User: Here is the target, the BnaA08g20020D protein from Brassiceae, or possibly one domain of it: MSSRRSSRSRQSGSSRISDDQISDLVTKLQHLIPELRRRRSDKVSASKVLQETCNYIRNLHREVDDLSDRLSELLASTDDDSAEAAIIRSLLNY

And here is the starting design, a 68-residue minibinder: MEKIIEKIIKKIKKHIDNYKFIKKTFLKAIELLEKNGDKEIAKKYLKEFAEIYKKSSIEEVEKLLKKI

Backbone model:
Amino acid sequence: MSSRRSSRSRQSGSSRISDDQISDLVTKLQHLIPELRRRRSDKVSASKVLQETCNYIRNLHREVDDLSDRLSELLASTDDDSAEAAIIRSLLNY
Amino acid sequence: MEKIIEKIIKKIKKHIDNYKFIKKTFLKAIELLEKNGDKEIAKKYLKEFAEIYKKSSIEEVEKLLKKI
């Protein structure tokens, strides 16, 4: 069964429509993840994309935490009592 | 000093925006996998995301940054 797929189809059943939707989301995730963006989509499994998405999300959390700590360190070295500085200092509820 | 702070805040906001879009797309993919019968894969990666989310401060950081 090597028939070509059209870009639009009306012959698909509910299972095939759901598979298409999953494939679209997985491809979208692949383009959002820097480590996967350059890889060909036919060479990356859905499971691999999902795992790398979790890895990337974990990295985003780490980077936000690190940047928040840096903000706190910079503000701790000043006597700035502006409303902006007070909000930024509250980022350090840790 | 002030310009450095602005750059750091801008970078945090960019990371948060990336996270929110990726999270939405990821959770939708998990939902469809579960409905499609791929429940073991869906359960595996939803569990992994939940563990990351428990330790997350990103939503609180976003809320505080909106006050600026």
């Amino acid at each position: 069964m090597s028939s070509r797929r059209s870009s639009r189809s009306r012959q698909s059943g509910s299972s095939r429509i759901s598979d298409d939707q999953i494939s679209d989301l997985v491809t979208k995730l692949q383009h959002l993840i820097p480590e996967l963006r350059r890889r060909r989509s036919d060479k990356v499994s859905a499971s691999k994309v999902l795992q790398e998405t979790c890895n990337y999300i974990r990295n985003l959390h780490r980077e936000v935490d690190d940047l928040s700590d840096r903000l706190s360190e910079l503000l701790a070295s000043t006597d700035d009592d502006s409303a902006e500085a007070a909000i930024i200092r509250s980022l350090l509820n840790y | 000093m002030e310009k450095i702070i602005e750059k750091i805040i801008k970078k945090i906001k960019k990371h948060i925006d990336n996270y929110k879009f990726i999270k939405k797309t990821f959770l939708k993919a998990i939902e469809l996998l579960e409905k499609n019968g791929d429940k073991e894969i869906a359960k595996k990666y939803l569990k992994e995301f939940a563990e990351i989310y428990k330790k997350s401060s990103i939503e609180e950081v976003e809320k505080l940054l909106k006050k600026i």

Where do they meet?

Model: The binder's three helices lie against a helical target surface that includes Ile22, Leu25, Leu50, Ile57, Leu67 and Leu71, along with polar residues such as Gln51, Arg58 and His61. All structures and outcomes here come from computation, not measurement.

User: Gain, loss or no change from H15L in the binder?

Model: No change is predicted. His15 touches the target's Leu60 and hydrogen-bonds to Glu63. Leucine cannot make that bond, but rests against Glu63 and Val64, perhaps a fair exchange. The parent sequence, the best design so far, stays.

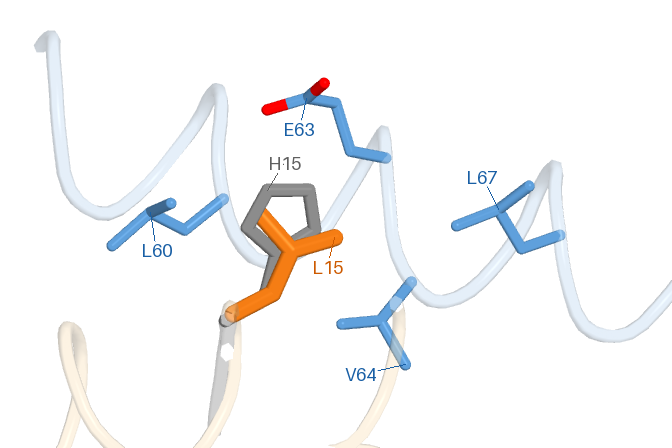
H15L near the target's Leu60, Glu63 and Val64, with the old side chain gray, the new one orange and target residues blue. Throughout, dashed lines are the polar contacts of just the one model drawn; the text counts only contacts that most of the models share.

User: Which way does I41Y+S56T shift predicted affinity?

Model: Downward, so the mutant is dropped. Tyr41 hydrogen-bonds to the target's Ser47, whereas Ile41 only grazes Leu50. But Thr56 loses serine's hydrogen bond to the target's His61, and neighboring Ser57 loses its bond to the target's Asp65. Those losses may outweigh the addition, though neither substitution appears alone.

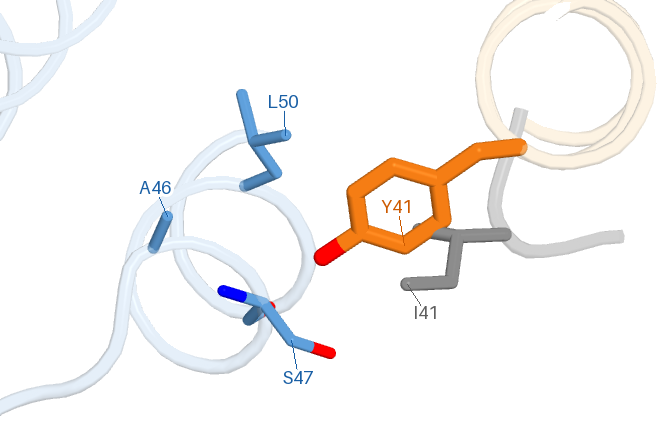
I41Y beside the target's Ala46, Ser47 and Leu50.

User: Weaker or stronger: the binder with N36G+I68L?

Model: Much weaker in the prediction, and it is discarded. In the parent, Asn36 hydrogen-bonds to the target's Asp19 and touches Ile22, while Ile68 meets the target's Glu84, Ile87 and Ile88. The mutant has no reliable placement, so contacts cannot explain the result. Glycine might loosen the first helix, but either substitution could be responsible.

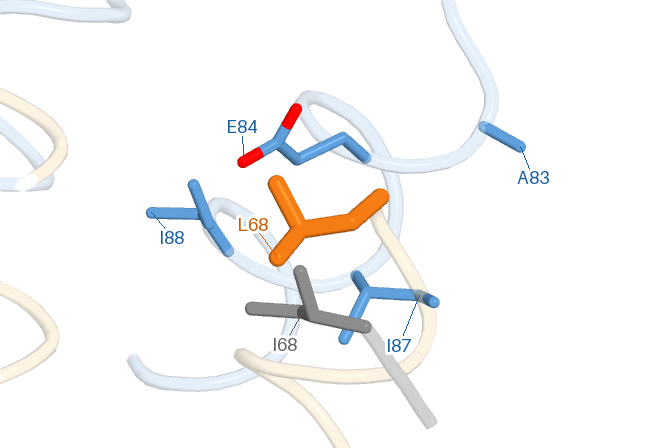
I68L laid onto the earlier design's pose, near the target's Glu84, Ile87 and Ile88.

User: Quick sanity check on F26N: gain, loss, or wash?

Model: A large predicted loss, also discarded. Phe26 nestles among the target's Leu29, Leu50, Thr53 and Cys54. With a small polar asparagine there, the binder docks differently and residue 26 lands on the target's Leu67. The aromatic ring probably anchors the original arrangement.

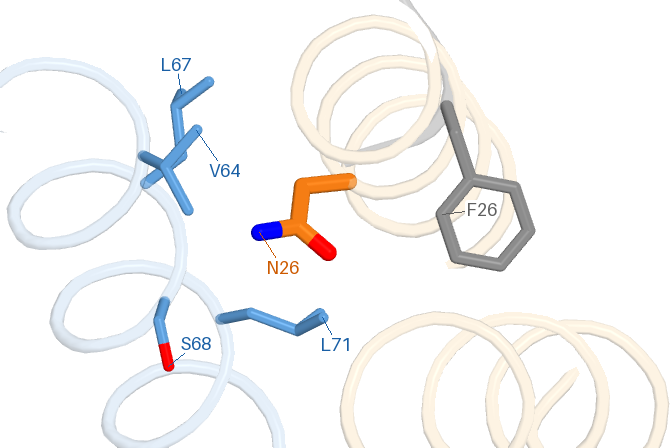
F26N, with the old binder laid onto the new pose, near the target's Val64, Leu67 and Leu71.

User: Does I5Y enhance binding to the target?

Model: No, modelled binding is essentially unaltered. Ile5 only brushes the target's Leu71, Leu74, Leu75 and Ile88. The larger tyrosine settles against Leu75 and Ile88, and the binder's Ile4 reaches Leu74, yet the added contact brings no evident benefit. Ile5 stays.

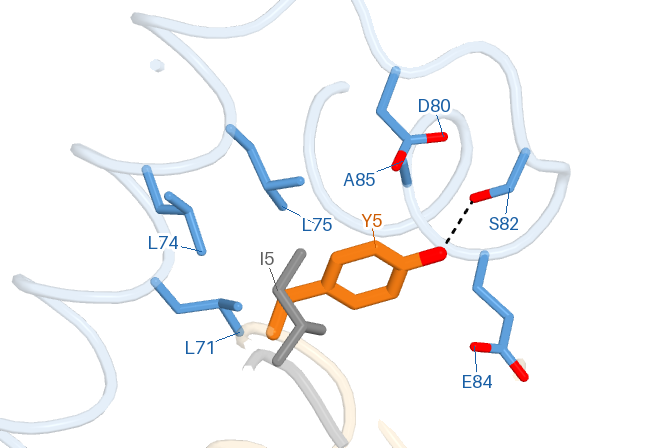
I5Y near the target's Leu71, Leu74 and Leu75.

User: Is A29L an upgrade?

Model: Yes, a predicted upgrade. Ala29 reaches only the target's Leu25, while leucine also meets Ile22, Val26 and Leu50. It likely fills a hydrophobic hollow that alanine's methyl group leaves open. This mutant becomes the parent sequence.

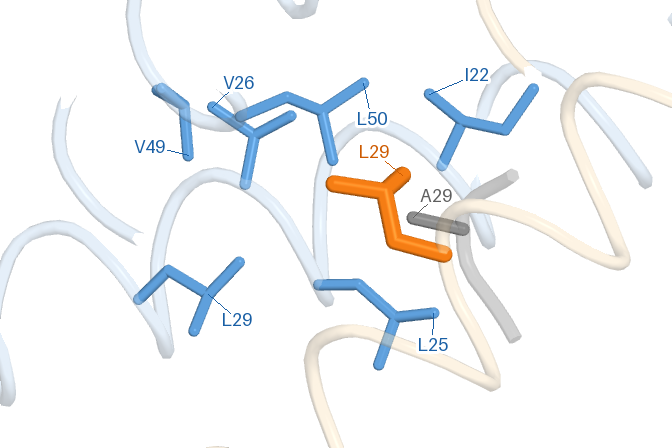
A29L among the target's Ile22, Leu25, Val26 and Leu50.

User: Gain, loss or no change from H15L+E48L?

Model: No computed change, and neither is kept. Leu15 again trades the hydrogen bond to the target's Glu63 for contact with Val64. Leu48 still touches the target's Cys54 but gives up glutamate's hydrogen bond to Gln51 and salt bridge with Arg58. These polar links may contribute little, as often happens where water competes for them.

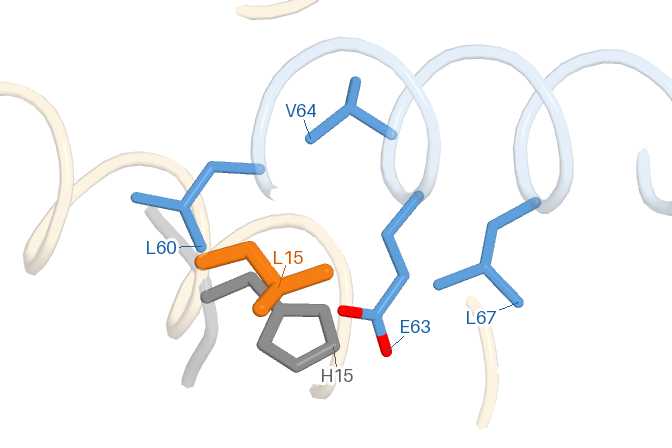
H15L beside the target's Leu60, Glu63 and Val64.

User: In which direction does F21E+Y45N move affinity?

Model: Neither; predicted affinity holds, and so does the parent. Glu21 keeps phenylalanine's contact with the target's Leu32 and adds a salt bridge to its Lys28. The shorter Asn45 still touches the target's Leu50 but loses tyrosine's hydrogen bonds to Ser47 and Gln51. The effects could cancel, or both be small.

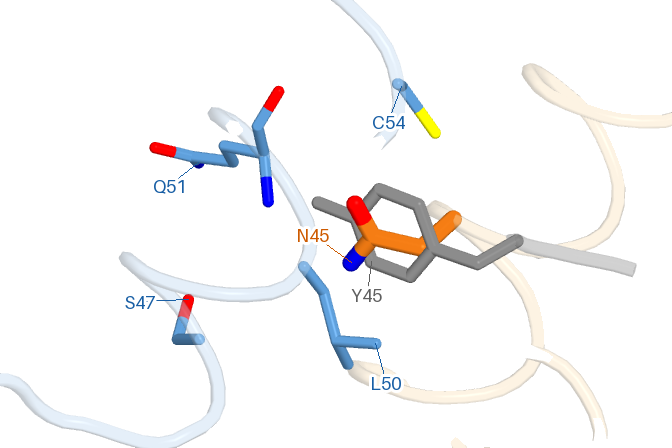
Y45N near the target's Ser47, Leu50 and Gln51.

User: Weaker or stronger with T25N+K67I?

Model: Neither, by prediction, so both are left out. Thr25 rests on the target's Leu29; asparagine adds contact with the target's Leu25 and a hydrogen bond to its Lys28. Binder position 67 stays marginal, skimming the target's Ile87 as lysine and Leu91 as isoleucine. The new contacts yield no apparent advantage.

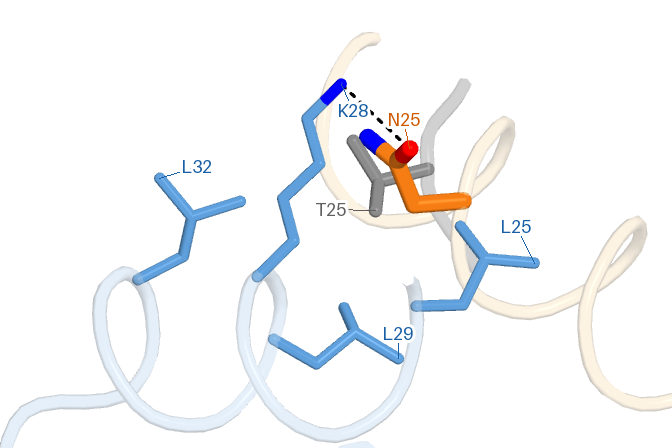
T25N beside the target's Leu25, Lys28 and Leu29.

User: And E48K: gain, loss, or wash?

Model: A predicted wash. Reversing the charge removes the salt bridge to the target's Arg58 and the hydrogen bond to Gln51, leaving lysine only glancing contact with Gln51 and Cys54. As with leucine here, that suggests the links are dispensable. Glu48 remains.

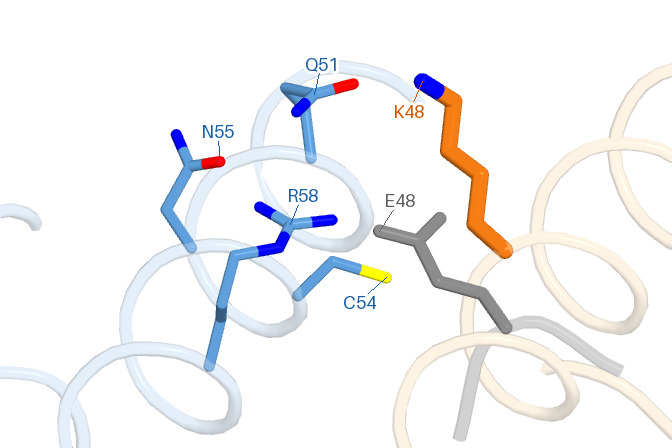
E48K near the target's Gln51, Cys54 and Arg58.

User: Does I12A improve binding?

Model: No, it is expected to stay level, and the parent stands. Alanine still touches the target's Leu67, as isoleucine does, while the binder's Ile16 and Leu64 pick up the target's Val64 and Leu92, respectively. Small adjustments may make up for the lost bulk.

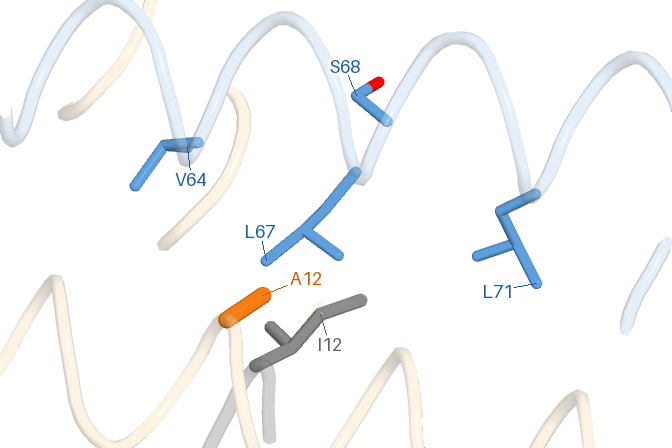
I12A near the target's Val64, Leu67 and Leu71.

User: Is I12T an upgrade?

Model: No, more of a sidegrade in the prediction. Threonine is branched like isoleucine but smaller and polar, and it only skims the target's Val64 and Leu67. Together with alanine, it suggests position 12 needs no large hydrophobic side chain. Ile12 is retained.

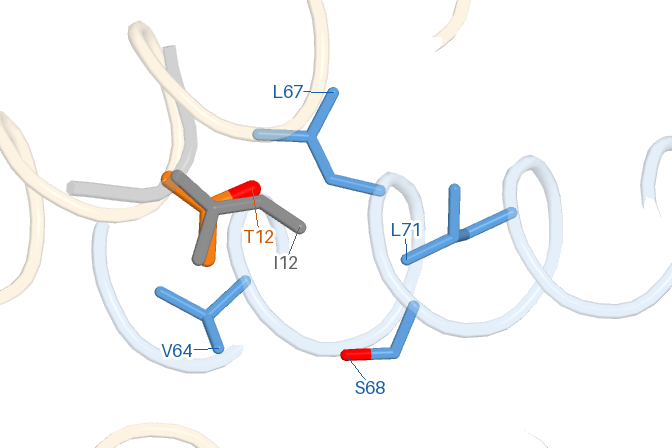
I12T near the target's Val64 and Leu67.

User: Gain, loss or no change from I8N+F21Y?

Model: No change is expected, so neither carries forward. Ile8 lies against the target's Leu67, Arg70 and Leu71, which asparagine hardly reaches. Tyr21 preserves the ring's contact with the target's Leu32. Elsewhere, the binder's Asn18 gains a hydrogen bond to the target's Tyr56, and His15 leaves the target's Leu60. These shifts may balance.

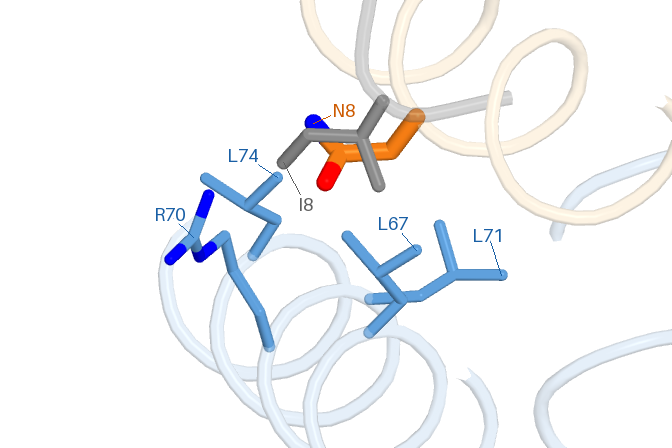
I8N beside the target's Leu67, Arg70 and Leu71.

User: Which way does M1Q shift affinity?

Model: Neither way; computed affinity is about the same. Met1 touches the target's Leu74, while glutamine finds no lasting partner. Chain ends are often mobile, so that contact is probably worth little. The parent is unchanged.

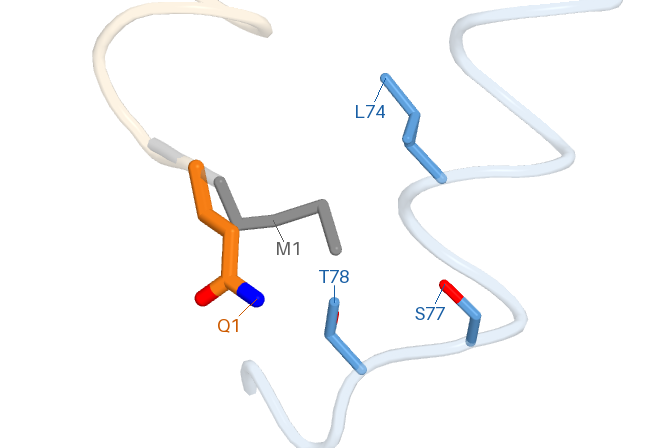
M1Q near the target's Leu74, Ser77 and Thr78.

User: Weaker or stronger with I52L?

Model: Neither, as modelled. Both side chains contact the target's Cys54 and Arg58, and leucine exchanges His61 for Ile57. Equal size and similar greasiness plausibly make them interchangeable here. Ile52 stays.

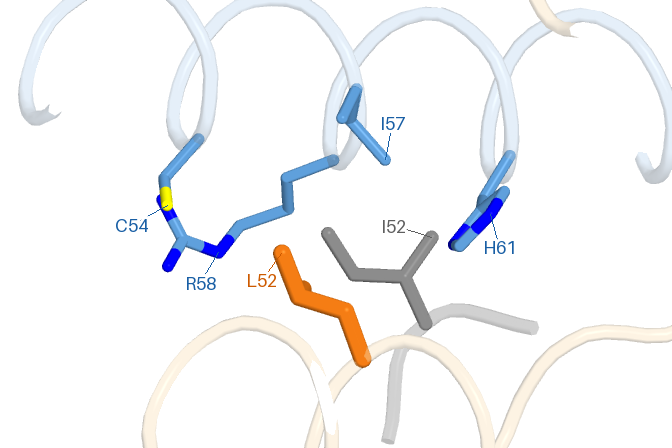
I52L among the target's Cys54, Ile57, Arg58 and His61.

User: Quick check on Y53E+L64W: gain, loss, or wash?

Model: A predicted gain, and this becomes the parent sequence. Tyr53 has no persistent target contact, whereas Glu53 hydrogen-bonds to the target's His61. Leu64 touches the target's Leu91; tryptophan instead spreads its broad ring across Ser68, Leu71, Ser72 and Leu75. The binder's Phe21 also gains the target's Lys28, while Ile58 loses the target's Val64. The new bond and the wider coverage could each help, but their shares cannot be separated.

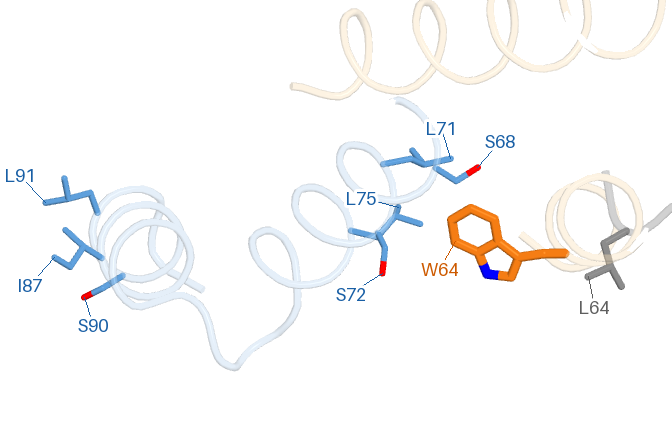
L64W beside the target's Ser68, Leu71, Ser72 and Leu75.

User: Does L29H enhance binding?

Model: No, it reduces predicted binding, so the binder keeps Leu29. Histidine holds on to the target's Ile22 and Leu50 and reaches Val49, but loses Leu25 and Val26. The binder's nearby Leu33 also parts from the target's Ile22. A flat, polar ring probably suits this greasy hollow less well than leucine.

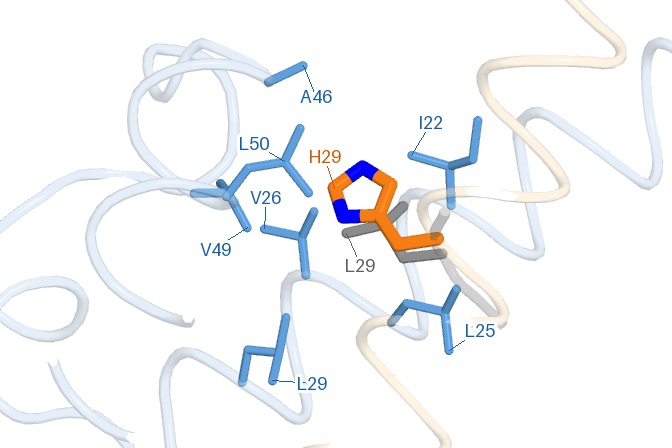
L29H among the target's Ile22, Leu25, Val26, Val49 and Leu50.

User: Is F21D+K28R an upgrade?

Model: No, a predicted sidegrade, and it is not adopted. Phe21 lies on the target's Lys28 and Leu32, while the short aspartate only grazes Leu32. The binder's Arg28 contacts the target's Leu25 just as lysine does. Position 21 seems permissive, having also taken glutamate and tyrosine, though always with another substitution.

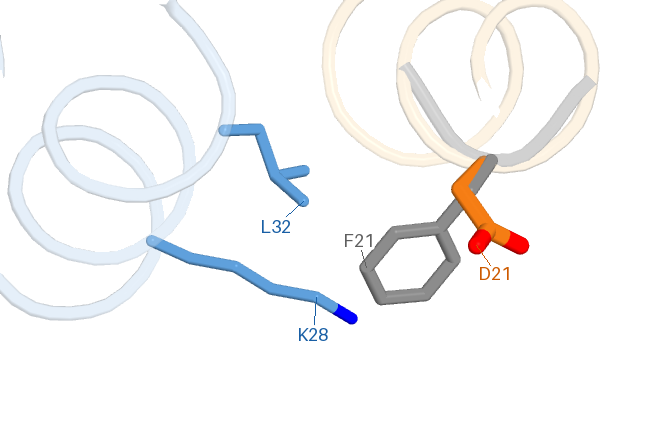
F21D near the target's Lys28 and Leu32.

User: Which design comes out best?

Model: The one carrying A29L+Y53E+L64W, which is predicted to bind better than the start and has a confidently modelled interface: MEKIIEKIIKKIKKHIDNYKFIKKTFLKLIELLEKNGDKEIAKKYLKEFAEIEKKSSIEEVEKWLKKI

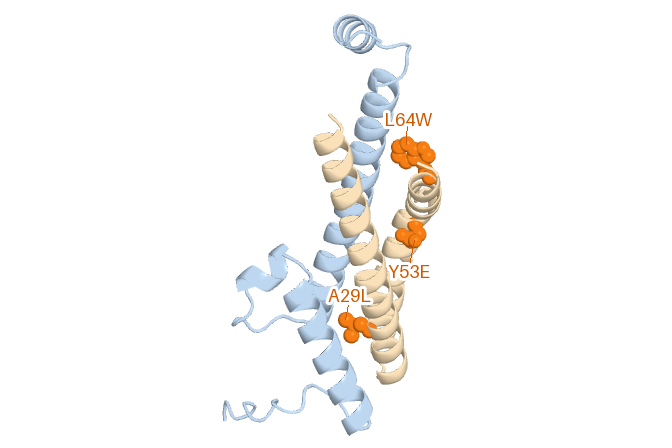
The whole final complex, with the target pale blue, the binder pale orange and side chains that differ from the start as orange spheres.

User: So what does this target want from a binder?

Model: The predictions favor hydrophobic packing around the target's Leu50: aromatic Phe26 against Leu50, Thr53 and Cys54, and aliphatic Leu29 against Ile22, Leu25, Val26 and Leu50. They also favor Glu53 and Trp64 as a pair, offering a hydrogen bond to the target's His61 and a broad ring over its Leu71 and Leu75.

They disfavor polar replacements such as asparagine at binder position 26 or histidine at 29, along with the pairs I41Y+S56T and N36G+I68L. That makes it prudent to keep Asn36, Ile68 and the bonds from Ser56 and Ser57 to the target's His61 and Asp65. Binder positions 1, 5, 12, 15, 21, 48 and 52 tolerate the replacements tried, without predicted benefit.